A phenylalanine on one of the helices of this bacterial chorismate mutase is the landmark of the site, a large hydrophobic ring with small residues beside it and charged ones farther out. Every structure and binding effect described here comes from computation, and none has been measured.

The target sequence is: MPTRALRGAITCDADSKDEILSRTAQVLTELFARNHIGNDCITSIFFTATADLTAVAPAAGARAFGLTDVPLLCAQEMAVAGSLPRCIRVMLHFDCDLARSELNHVFLRDATALRPDLSEPGDEL

The starting design, a 94-residue minibinder, is: SELEEMSKAFKELEEVVEELKKKVGDKPPSKKEKRKFKQYAFFRKTYAELYPPSKKLNKDDDDEDFKVLNLFAKFFKLRIEKVIKKIEKLLASQ

That phenylalanine is the target's F65. The binder meets it with L50 from helix 2 and with F72 and F76 from helix 3, while binder F42 rests on target F32, A33, H36 and I37. Each candidate is made from and compared with the best design so far, called the parent.

The first candidate combines E49L and K82F, and is predicted to be neutral. On helix 2, E49 only grazes target N39, whereas leucine reaches target F65. Position 82, on helix 3, has no lasting contact as either residue. The added hydrophobic contact brings no net gain, and the parent stays.

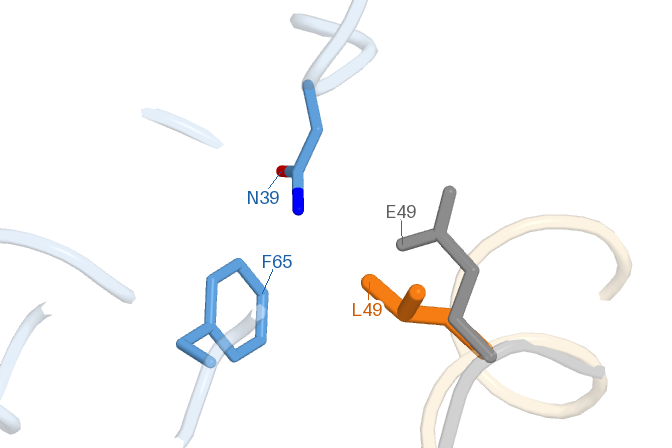
E49L is shown with target N39 and F65, with the old side chain in gray, the new one in orange and target residues in blue. Only one of the repeated predictions is pictured each time, with dashes for its possible hydrogen bonds; the text counts only contacts that most of the models share.

K38L with R79M is computed to be strongly unfavorable. In the parent, K38 on helix 2 lies against target H36, and R79 on helix 3 touches target A33 and forms salt bridges with E30 and E120. The candidate has no reliable bound pose. Losing those charge pairs is a plausible cause, though the two changes cannot be separated.

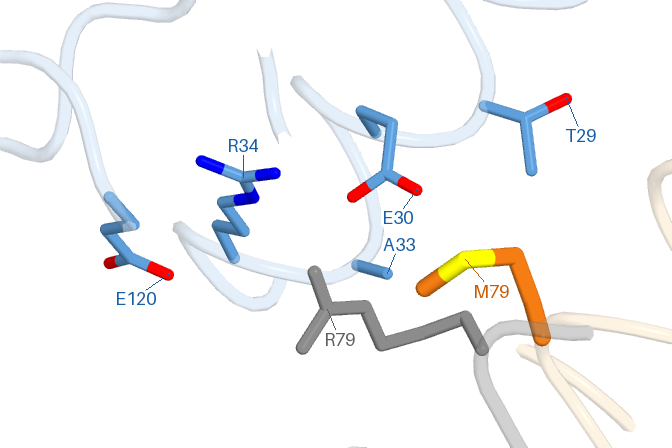
R79M is shown with target T29, E30, A33, R34 and E120.

Pairing Q39R with F76W gives what is expected to be a weaker binder. Arginine on helix 2 keeps little of the glutamine's contact with target H36, and binder K38 loses its own. On helix 3, tryptophan still touches target T29 but trades F65 for F32 and A33. Either disturbance could be responsible.

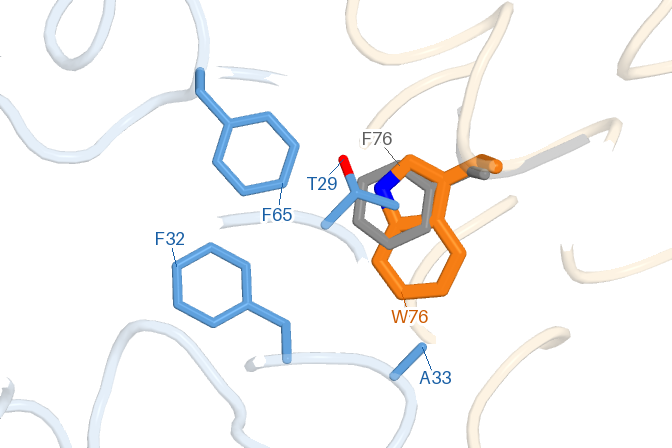
F76W is shown with target T29, F32, A33 and F65.

F76M alone is predicted to be deleterious. Methionine holds on to target T29 but misses F65, and extra packing between binder E64 and target K17 does not compensate. This suggests that the phenylalanine ring has the shape needed to span T29 and F65.

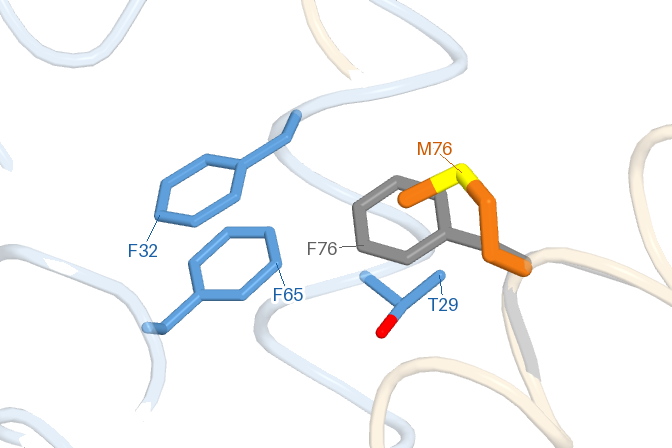
F76M is shown with target T29, F32 and F65.

Next is K36A on helix 2, which is computed to be favorable and becomes the parent. Neither side chain has a persistent target contact, so the interface does not explain the gain. Alanine may stabilize the helix or relieve crowding among the binder's nearby positive charges.

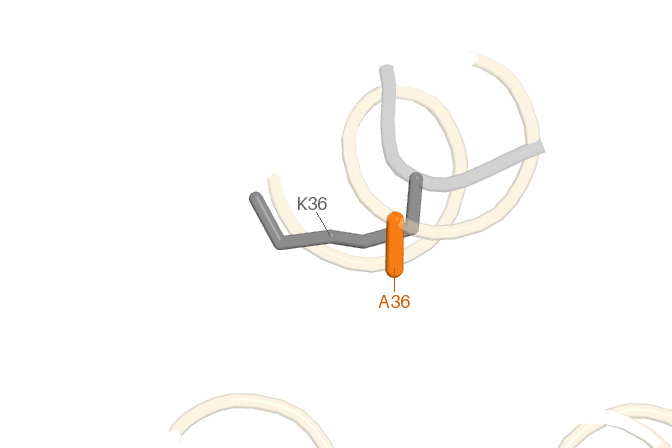
K36A is shown, with no target residue near enough to draw.

K38A is predicted to be neutral and is not kept. Alanine barely reaches target H36, against which the lysine packs, so that contact seems dispensable. By extension, R79M is the likelier culprit in the earlier pair with K38L.

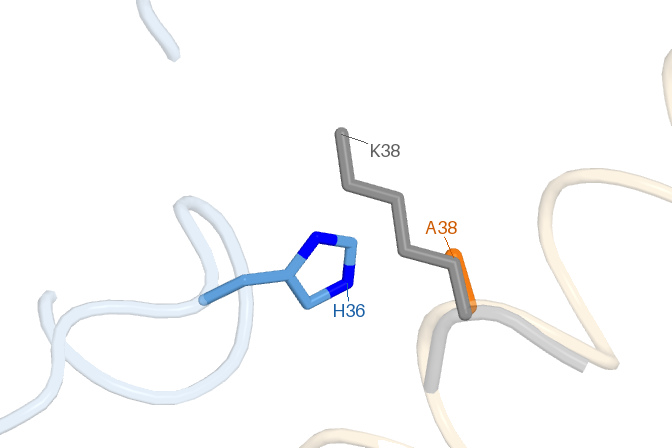
K38A is shown with target H36.

With F75Y and K82R, both on helix 3, the candidate is expected to be a weaker binder. Tyrosine preserves the ring's packing on target A25, Q26 and T29 and adds a hydrogen bond to S22. Arginine, unlike the lysine it replaces, comes close to target R34, and repulsion there may outweigh the new bond.

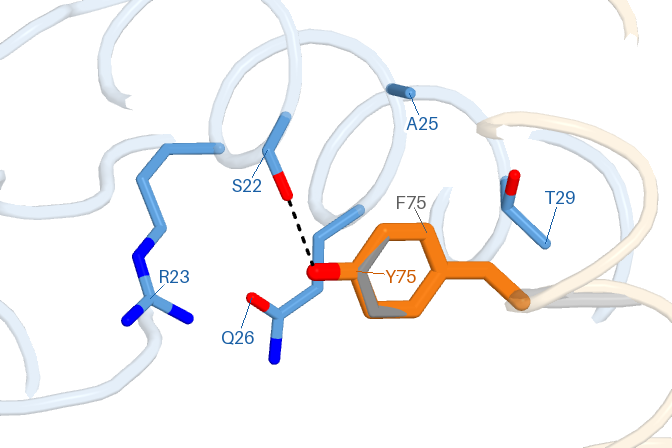
F75Y is shown with target S22, R23, A25, Q26 and T29.

K38Q plus L71F is predicted to be strongly deleterious. Glutamine only brushes target H36, while phenylalanine on helix 3 sits on target L21 and S22 just as leucine does. Binder K67 even gains a salt bridge to target D18, and binder V68 reaches L21. These contacts do not account for the loss, but since alanine is tolerated at 38, the bulkier ring at 71 is the main suspect.

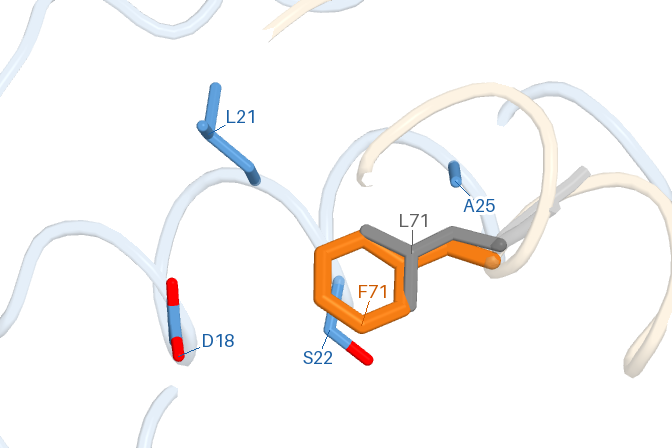
L71F is shown with target D18, L21, S22 and A25.

Changing helix 2 by R35N is computed to make little difference, so the parent stands. Arginine skims target R34 and H36, and asparagine skims only H36, as might be expected at the rim of an interface.

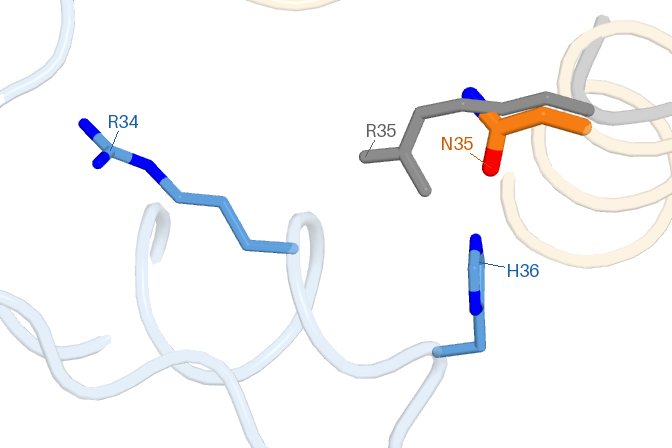
R35N is shown with target R34 and H36.

F43A, also on helix 2, is computed to be highly unfavorable. The phenylalanine hardly touches target A33 and alanine has no stable contact, but the effects spread to helix 3. Binder F76 loses target T29 and F65, binder D65 loses target A64, and binder K82 approaches target R34. F43 probably braces the two helices so that other residues meet the target.

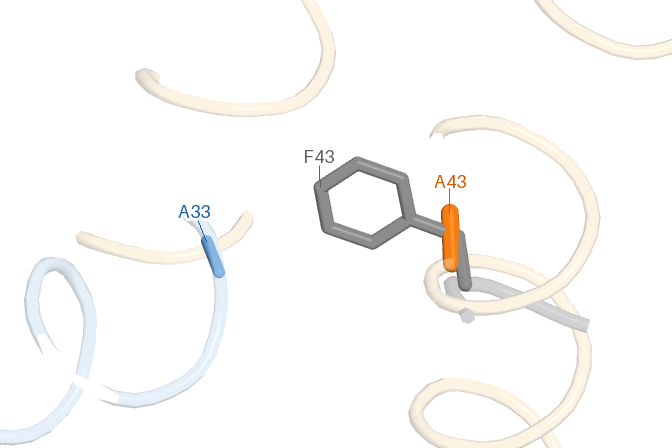
F43A is shown with target A33.

L50Y together with F75Y is predicted to be beneficial, and both changes are carried forward. Tyrosine 50 retains the leucine's contact with target F65 while also packing against and hydrogen bonding to target N39. Tyrosine 75 again bonds to target S22, and binder V68 now reaches F65. Both tyrosines suit places where a hydrophobic surface borders a polar side chain, though this candidate cannot divide the credit.

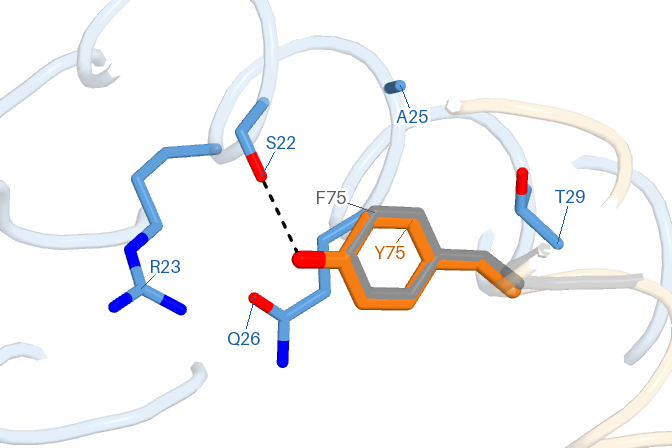
F75Y is shown with target S22, R23, A25, Q26 and T29.

The candidate carrying Y75Q and K82A is expected to be a much weaker binder, and no dependable pose emerges. In the parent, Y75 covers target A25, Q26 and T29 and bonds to S22, whereas K82 has no steady partner. Glutamine can hydrogen bond but lacks a broad flat face, so removing the ring is the more likely cause.

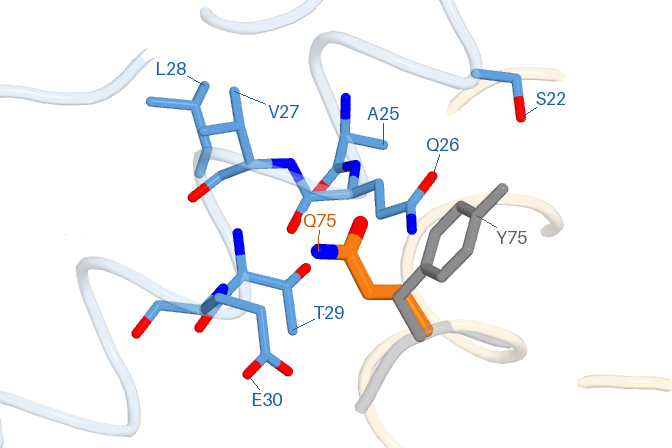
Y75Q is laid onto the parent's pose, with target S22, A25, Q26, V27, L28, T29 and E30.

On its own, Q39D is computed to be favorable and joins the parent. By this stage the glutamine packs on target H36 and hydrogen bonds to it and to the backbone of A33. Aspartate keeps only the bond to H36, but binder R35 now packs on that histidine and binder E49 bonds to target N39. A short acidic side chain may pair better with the histidine, or let helix 2 settle differently.

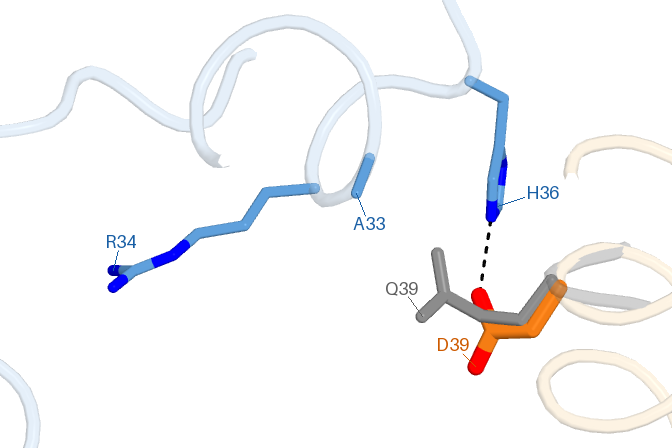
Q39D is shown with target A33, R34 and H36.

K45L and Y50K together are predicted to be severely deleterious, leaving no trustworthy pose. The parent's K45, on helix 2, forms a salt bridge with target D40, and its Y50 bonds to target N39 and lies against N39, F65 and G66. Leucine cannot pair with an acid, and lysine brings charge to a hydrophobic patch, so either could do the damage.

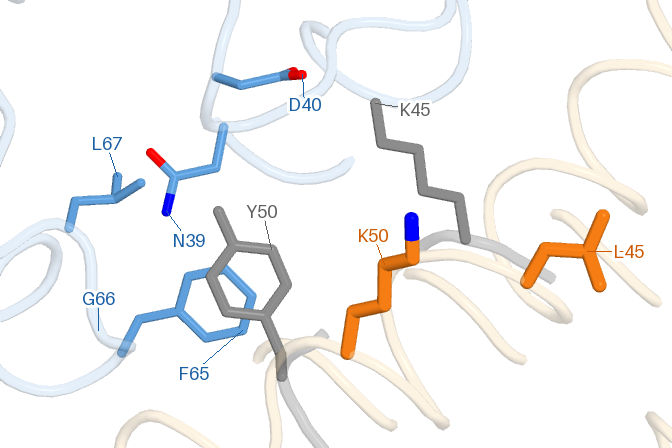
Y50K and K45L are laid onto the parent's pose, with target N39, D40, F65, G66 and L67.

In a binder loop, L57Y is predicted to be neutral and is left behind. Neither residue engages the target consistently. Binder E49, Y51 and R79 lose their respective contacts with target N39, F65 and A33, apparently at little net cost.

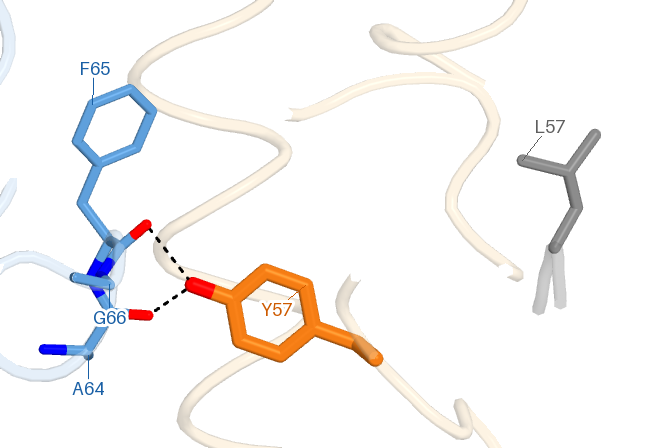
L57Y is shown with the parent laid onto the new pose, near target A64, F65 and G66.

Combining D39S with R79W is computed to be strongly unfavorable. Serine preserves the hydrogen bond to target H36, although binder K38 slips off that residue. Tryptophan still touches target A33 but cannot form the arginine's salt bridge to E30, and binder K82 pairs with E30 instead. Both candidates lacking R79 fare badly, which points to its charge, though each carries a second change.

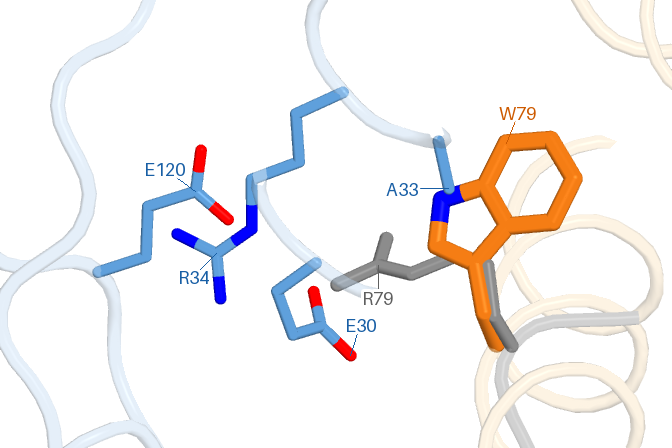
R79W is shown with target E30, A33, R34 and E120.

R35E with Y75F is predicted to be neutral, and the parent is retained. Glutamate gives up the arginine's bond to the backbone of target R34 and most of its contact with H36. Phenylalanine loses the bond to target S22 but still covers A25, Q26 and T29. Unless the changes offset each other, the ring at 75 matters more than its hydroxyl, hinting that L50Y drives the earlier gain.

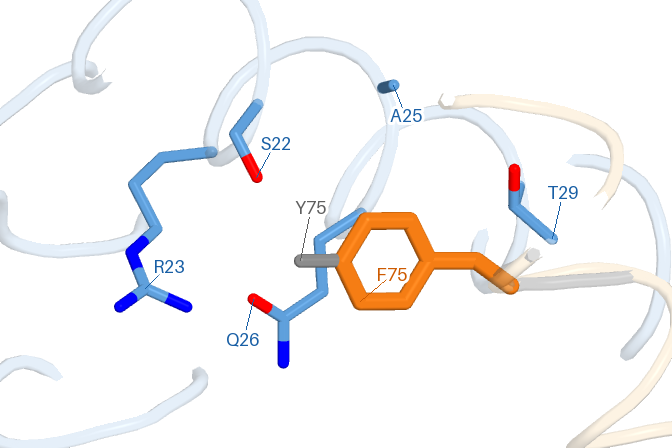
Y75F is shown with target S22, R23, A25, Q26 and T29.

The best design therefore carries K36A, Q39D, L50Y and F75Y. Its interface is modelled with confidence, and it is expected to be a much stronger binder than the start.

Its sequence is: SELEEMSKAFKELEEVVEELKKKVGDKPPSKKEKRAFKDYAFFRKTYAEYYPPSKKLNKDDDDEDFKVLNLFAKYFKLRIEKVIKKIEKLLASQ

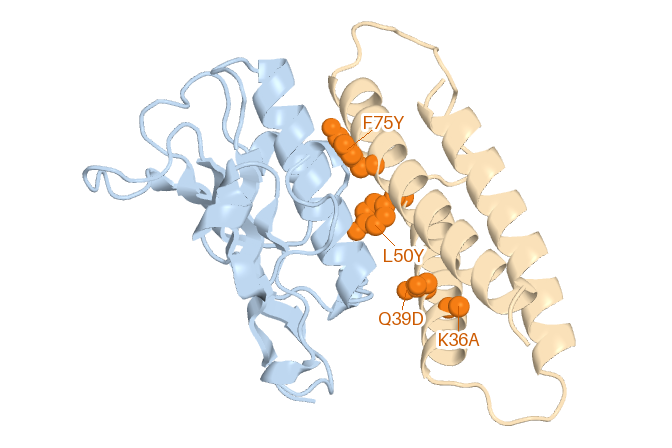
The final complex is shown with the target in pale blue, the binder in pale orange and the side chains that differ from the start as orange spheres.

For this target, the predictions favor an aromatic core with well-matched polar edges. Around target F65 and T29, that means phenylalanine at binder 76, tyrosine at 50 to reach target N39 as well, and either ring at 75. Binder F42 and F72 also sit in this core but are never varied, and F43 appears to support it from behind. At the edges, the favored residues are aspartate at binder 39 facing target H36, alanine at binder 36 and, on evidence from paired changes, R79 and K45 opposite target E30 and D40. Binder positions 35, 38 and 57 look more forgiving. Avoid shrinking F43 or replacing F76 with methionine, and be wary of removing the ring at 50 or 75, adding bulk at 71, or putting arginine at 82 near target R34.